Substitutions in a minibinder against the TnpV protein of Gemmiger

The starting design was a 90-residue minibinder that laid its second helix along the TnpV protein of Gemmiger, with a little help from its first. Structures and outcomes alike were computed, so the effect of every substitution is a prediction and not a measurement.

Target sequence: MDSKLTAEQEKLAALIESDYALLKFGYYGQEYEFAVAERDPRLYRKMLKRPDYHQFIADKDKQYRHETSVMMAVLADMRGITPTTKQENESGWYKTMFSLKAETETFTRNSILHDVETDF

Starting binder sequence: MSEREEIKKALKELDEQSAELIKKRDEIQESLESFKKELAEHEKNGGKNDEEGQFLKSMIAKLEFNLSDIEASLAQIERKKKLLEEVLEE

Folding the sequences together gives this model.
């Protein structure tokens, strides 16, 4: 997906990302770490020894969290969801976000696996 | 600090993160139970699609979304602990 977001999609992505407060514990960065370890435990140990290890993983987490929010925003937009939908039907908003989160997890995991293949 | 000591420190930090998330999970579960009981009582009294019913449904949906995130994070912490424990064994 190499497309520029519309202004409406950008607002939607920002709103979605704000609802992920509890996932700010570095969830996606850890998924990257798991992918590295699964590919080769020795690469994982080498990664742990990096002087910039914590910042490196924090940057990966920020990347994937943003990519997930963008994908969710695109999918939500395709379903007719707008930034005002939350105010008009908050329960429907969260039910939709719940469904889209499950759908985008595979996309984000595949992005992580691709990056692990190219990073090493 | 040695590699083994850094791994043991990371394991301790994961336990602390897990304890914080468990506390939040328990708070959310308690709130969910309360809101679900309140919604059921509201619907029993004939109110369903009014403003109070919609508010209760919104709170429940939001909390269920947040609970799903916390449970995923707790599972991830356990997976990382296992990974680090395996590294420590070598």
């Amino acid at each position: 997906m190499d497309s520029k977001l519309t202004a409406e999609q950008e607002k939607l992505a920002a709103l979605i990302e704000s609802d992920y407060a509890l996932l700010k514990f570095g969830y996606y960065g850890q998924e990257y770490e798991f992918a590295v370890a699964e590919r080769d435990p020795r690469l994982y140990r080498k990664m742990l020894k990096r002087p910039d290890y914590h910042q490196f993983i924090a940057d990966k987490d920020k990347q994937y969290r943003h990519e997930t929010s963008v994908m969710m925003a695109v999918l939500a937009d395709m379903r007719g969801i707008t930034p005002t939908t939350k105010q008009e039907n908050e329960s429907g908003w969260y039910k939709t976000m719940f469904s889209l989160k499950a759908e985008t997890e595979t996309f984000t995991r595949n992005s992580i696996l691709h990056d692990v293949e190219t990073d090493f | 600090m040695s590699e083994r000591e850094e791994i043991k420190k990371a394991l301790k930090e994961l336990d602390e993160q897990s304890a914080e998330l468990i506390k939040k999970r328990d708070e959310i579960q308690e709130s969910l139970e309360s809101f679900k009981k309140e919604l059921a009582e509201h619907e029993k009294n004939g109110g369903k699609n009014d403003e109070e019913g919609q508010f209760l449904k919104s709170m429940i949906a939001k909390l269920e979304f947040n609970l799903s995130d916390i449970e995923a994070s707790l599972a991830q912490i356990e997976r990382k602990k296992k990974l680090l424990e395996e590294v420590l064994e070598e």

Binder F65 sat against target Y94, M97, F98 and K101. Further along, binder Q76, R79, K80 and L83 gathered around target F34. Each trial altered the parent, meaning the best binder so far.

Trial 1 changed Q to Y at position 54, A to N at position 61 and D to Q at position 69. Binder Q54 had grazed target S91, A61 had rested on it, and D69 had formed a salt bridge with target K101. The variant scored far below the parent. It found no reliable pose, leaving the cause unresolved.

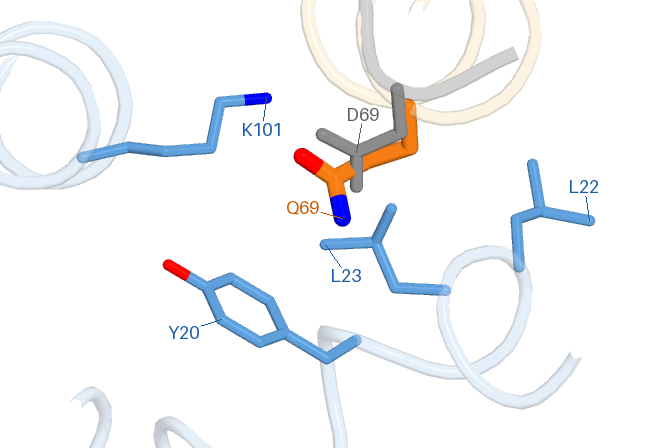
D to Q at position 69, overlaid on the parent's pose near target L23 and K101, with the old side chain gray, the new one orange and the target blue. Throughout, dashed lines are the polar contacts of just the one model drawn; the description keeps to bonds found in a majority of the models.

Trial 2 changed R to K at position 79, K to R at position 80 and E to L at position 90. Both basic residues had touched target F34, with K80 also bonding to target E33 and Y53, while binder E90 had paired with target R45. The predicted effect was strongly negative. The swapped residues kept their partners, but leucine could not sustain the R45 salt bridge and binder F65 left target K101; either loss may have contributed.

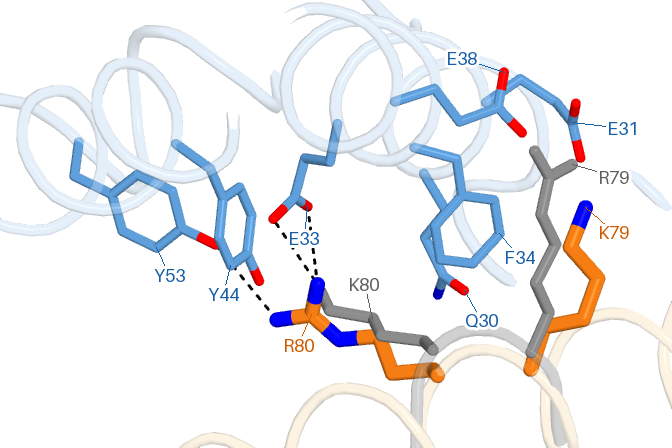
K to R at position 80 and R to K at position 79, beside target E33, F34 and Y53.

Trial 3 changed L to W at position 21 and K to M at position 62, which had contacted target F25 and Y94 respectively. The variant scored level with the parent, which was retained. Tryptophan lay against target L22 and methionine stayed on Y94, suggesting that lysine's hydrocarbon stretch mattered more there than its charge.

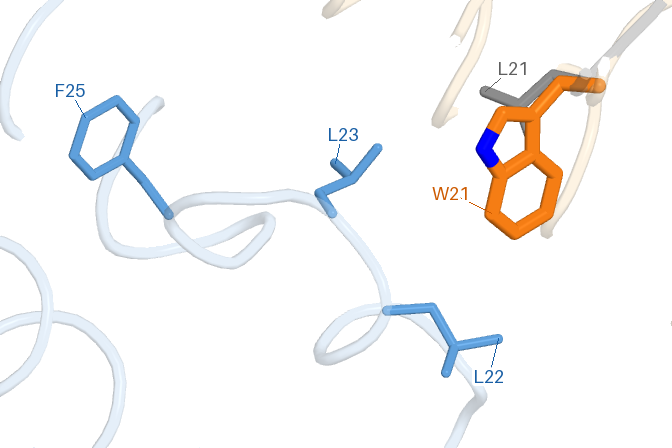
L to W at position 21, beside target L22, L23 and F25.

Trial 4 changed A to I at position 61, D to S at position 69 and Q to Y at position 76. The first two had met target S91 and K101; Q76 had nestled among target Y27, Q30 and F34, hydrogen bonding to E31 and the Y27 backbone. This was a much poorer predicted binder. No dependable pose emerged, perhaps because isoleucine or tyrosine crowded its site.

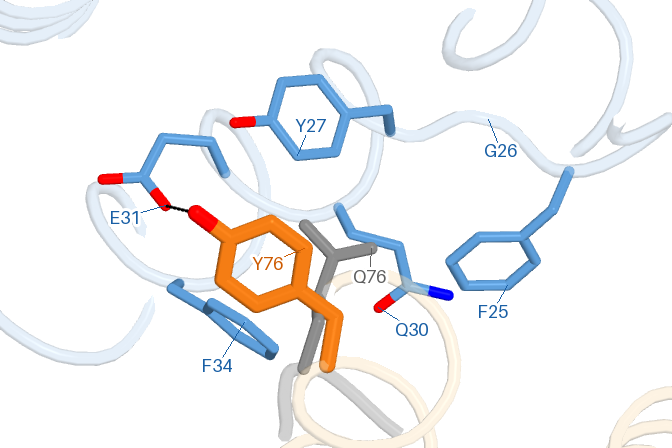
Q to Y at position 76, among target Y27, Q30, E31 and F34.

Trial 5 changed E to K at position 3, K to Q at position 24, K to L at position 80 and L to M at position 84. Binder E3 and K80 had formed salt bridges with target K49 and E33; binder K24 had brushed target L22, and L84 target Y44 and L48. The variant was predicted to bind far more weakly. Its placement was uncertain, possibly because two complementary charges were gone.

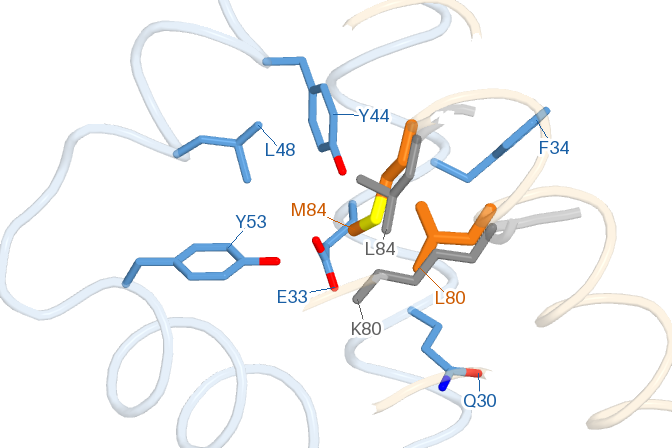
K to L at position 80 and L to M at position 84, near target E33, F34, Y44 and L48.

Trial 6 changed S to G at position 58, which had leaned on target E90, and D to N at position 69, the partner of target K101. The variant scored above the parent and replaced it. Glycine only skimmed the target, whereas asparagine hydrogen bonded to target K101 and the D19 backbone and touched L23. A short, neutral amide may suit a site between acidic and basic neighbours, although the two substitutions were not separated.

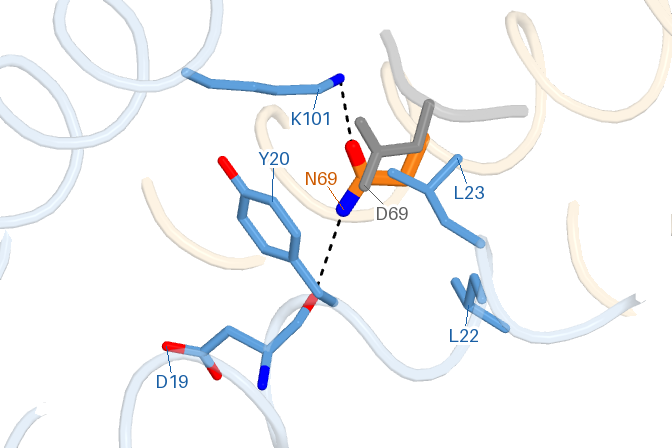
D to N at position 69, among target D19, L23 and K101.

Trial 7 changed K to Y at position 57, S to N at position 73 and Q to N at position 76. Binder K57 had grazed target S91, S73 had bonded to the target L22 backbone, and Q76 had occupied the site beside target Y27 and F34. The predicted effect was positive, and all three were carried forward. Y57 remained peripheral, N73 met target L23, and N76 kept its packing and its bond to target E31 while releasing the Y27 backbone. Binder Q17 and L84 also settled on target F25 and L48, suggesting a closer overall fit.

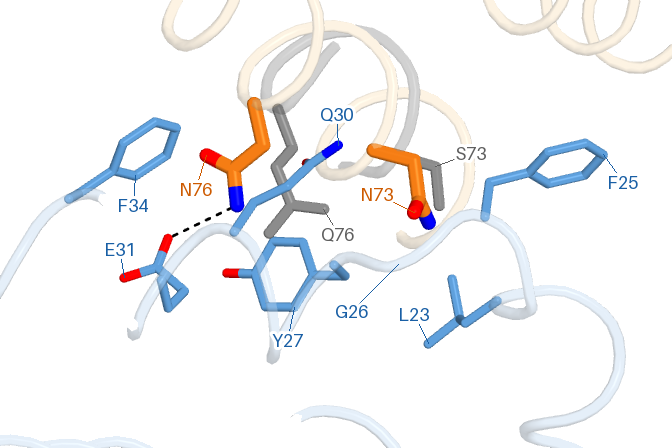
Q to N at position 76 and S to N at position 73, near target L23, Y27, E31 and F34.

Trial 8 changed K to Y at position 62 and R to F at position 79. The lysine had lain on target Y94; the arginine had covered target F34 and by now paired with E38. The result was a far poorer predicted binder. No convincing pose was found; rigid rings may have fitted badly, and phenylalanine offered E38 no charge.

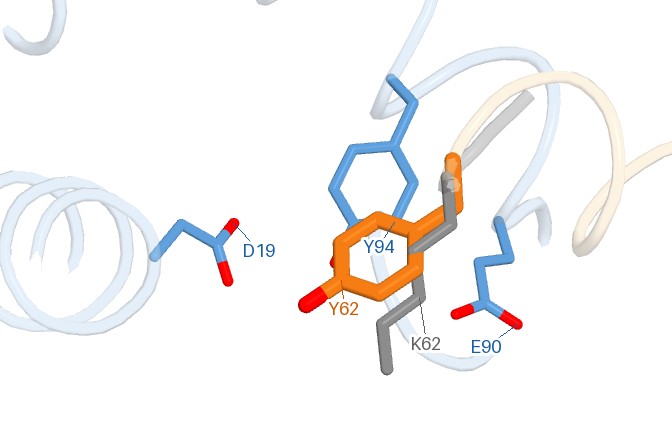
K to Y at position 62, overlaid on the parent's pose near target D19, E90 and Y94.

Trial 9 changed E to T at position 20, K to R at position 24, N to F at position 69 and K to E at position 80. Binder E20 had touched target F25, binder K24 had no stable partner, N69 had met target L23 and K101, and K80 had paired with target E33. The variant scored well below the parent, by a large margin. The binder shifted, with F69 on target I16 and Y20 and R24 pairing with target D19. Binder E80 lay close to target E33, so repulsion plausibly contributed.

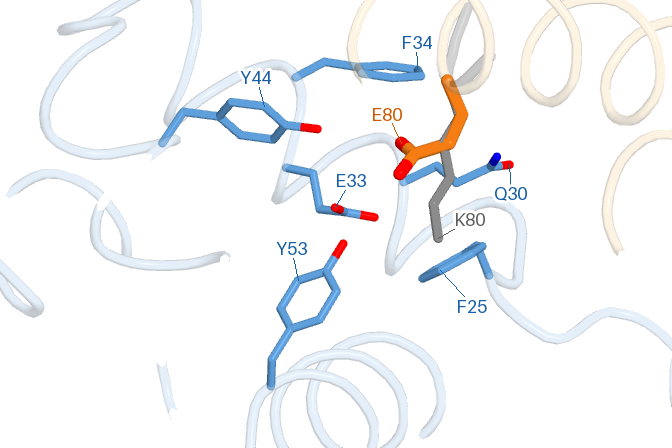
K to E at position 80 near target E33 and F34, with the old binder overlaid on the new pose.

Trial 10 changed G to R at position 58, which had skimmed target E90 and S91, and R to L at position 79, the partner of target F34 and E38. Predicted binding was much weaker. The complex was poorly defined; arginine may have lacked room, and leucine could not pair with E38.

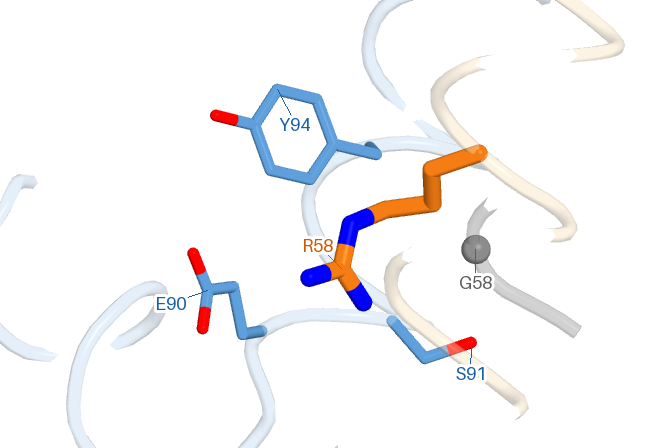
G to R at position 58, near target E90, S91 and Y94.

Trial 11 changed N to A at position 66, R to H at position 79 and V to G at position 87. These had contacted target L22, F34 and E38, and Y44 respectively. The predicted effect was large and negative. No trustworthy pose formed, perhaps because all three side chains were shortened and glycine also destabilizes helices.

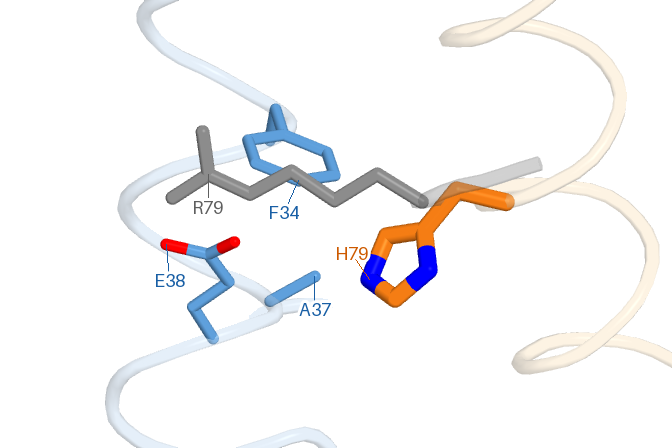
R to H at position 79, beside target F34, A37 and E38.

Trial 12 changed K to I at position 24, N to Q at position 66, I to V at position 70 and A to E at position 72. Binder K24 and I70 had lacked stable partners, while N66 had touched target L22 and A72 target Y27. The variant was predicted to bind more tightly and became the parent. Binder I24, Q66 and V70 surrounded target L22, and E72 hydrogen bonded to target Y27 and formed a salt bridge with K101. Both burial of the leucine and the new charge pair could have helped.

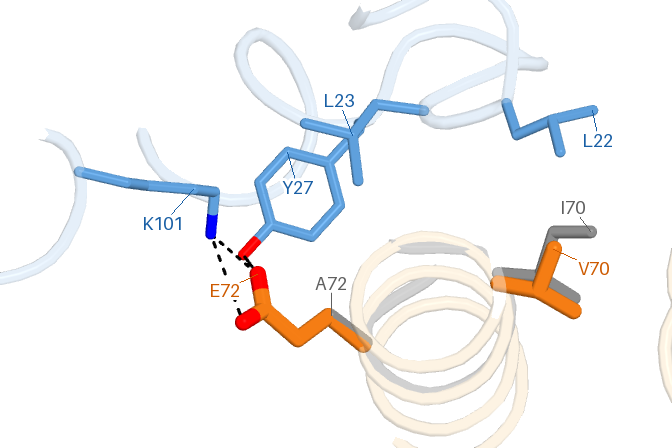
A to E at position 72 and I to V at position 70, near target L22, Y27 and K101.

Trial 13 changed K to Y at position 62, N to W at position 76, I to T at position 77 and R to Y at position 79. Binder K62 had touched target Y94, N76 target Y27, E31 and F34, and R79 target F34 and E38; I77 had grazed target F25 and Q30. The variant scored far below the parent. It had no credible pose, consistent with the earlier trials that put rings at positions 62, 76 and 79.

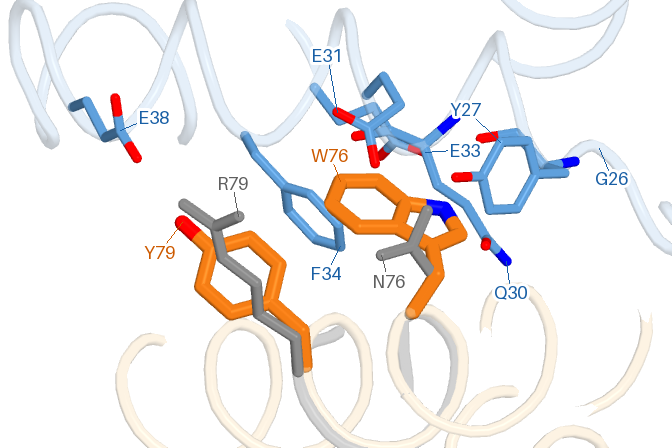
N to W at position 76 and R to Y at position 79, overlaid on the parent's pose near target Y27, E31, F34 and E38.

Trial 14 changed Q to K at position 54 and E to K at position 86, neither of which had a lasting target contact. The predicted effect was neutral, so the parent stood. Binder K54 bonded to the target E88 backbone and K86 remained free, suggesting that both positions were peripheral.

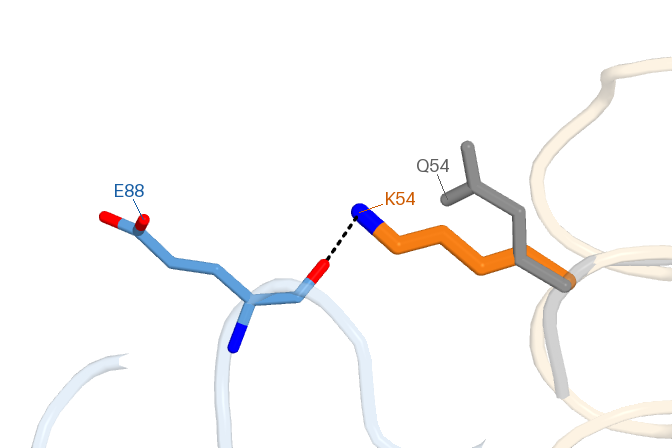
Q to K at position 54, beside target E88.

Trial 15 changed A to I at position 10, previously without a stable partner, and L to F at position 21, which had rested on target K24 and F25. Predicted binding was about the same, and neither was kept. Binder I10 reached target Y53 and H54, and F21 moved to target L23. These gains may have been offset as binder Q17 left target F25 and binder E20 lost its salt bridge to target K24.

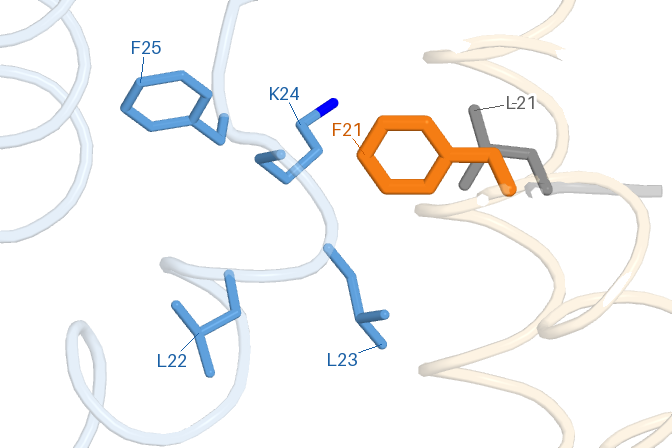
L to F at position 21, beside target L23, K24 and F25.

Trial 16 again changed L to F at position 21, beside target K24 and F25, now with M to Q at position 59, which had brushed target E90. The variant scored on a par with the parent and was set aside. Binder Q59 hydrogen bonded to target E90, while F21 brought much the same rearrangement, apparently trading one set of loop contacts for another.

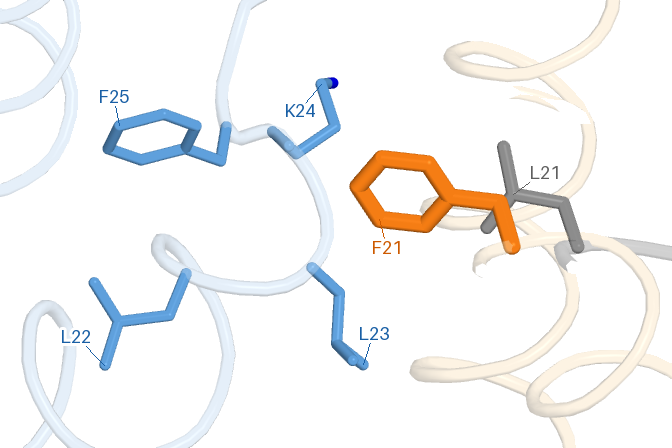
L to F at position 21, near target L22, L23, K24 and F25.

Trial 17 changed E to R at position 20, E to S at position 64 and L to N at position 83. Binder E20 had paired with target K24 and touched F25, E64 had grazed target F98, and L83 had rested on target A37 and Y44. This was a poorer predicted binder. Binder R20 lost both partners, S64 stayed marginal, and N83 only brushed target F34 and Y44. The lost salt bridge and hydrophobic packing were both plausible causes.

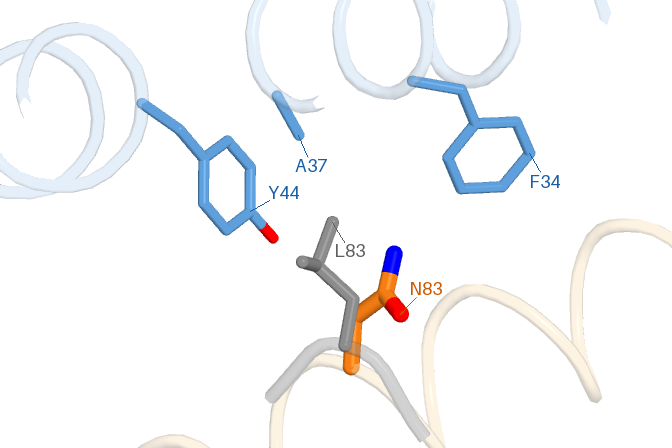
L to N at position 83, beside target F34, A37 and Y44.

The best design came from trial 12 and combined the substitutions of trials 6, 7 and 12. It scored far above the starting design, with a confidently predicted interface.

Final binder sequence: MSEREEIKKALKELDEQSAELIKIRDEIQESLESFKKELAEHEKNGGKNDEEGQFLYGMIAKLEFQLSNVEENLANIERKKKLLEEVLEE

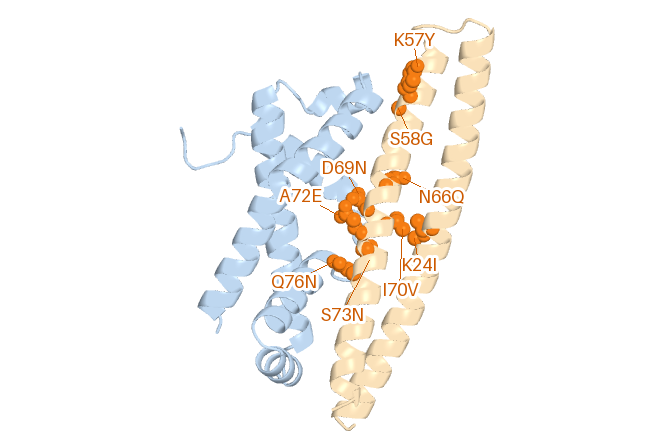
The final complex, with the target pale blue, the binder pale orange and the substituted side chains as orange spheres.

The predictions favored a long helix with hydrophobic contacts at both ends: binder F65, never varied, against target Y94, M97 and F98, and binder L83, L84 and V87 across target A37, Y44, R45 and L48. Between them, they favored asparagines at binder positions 69, 73 and 76, with I24, Q66 and V70 enclosing target L22. Complementary charges completed the interface: binder E20, E72, R79, K80 and E90 faced target K24, K101, E38, E33 and R45 respectively. The predictions disfavored replacing R79 or K80, even conservatively, placing rings at binder positions 62, 69 or 76, enlarging positions 58 or 61, and making position 83 polar. Because substitutions always came in groups, these preferences describe patterns across variants and not isolated effects.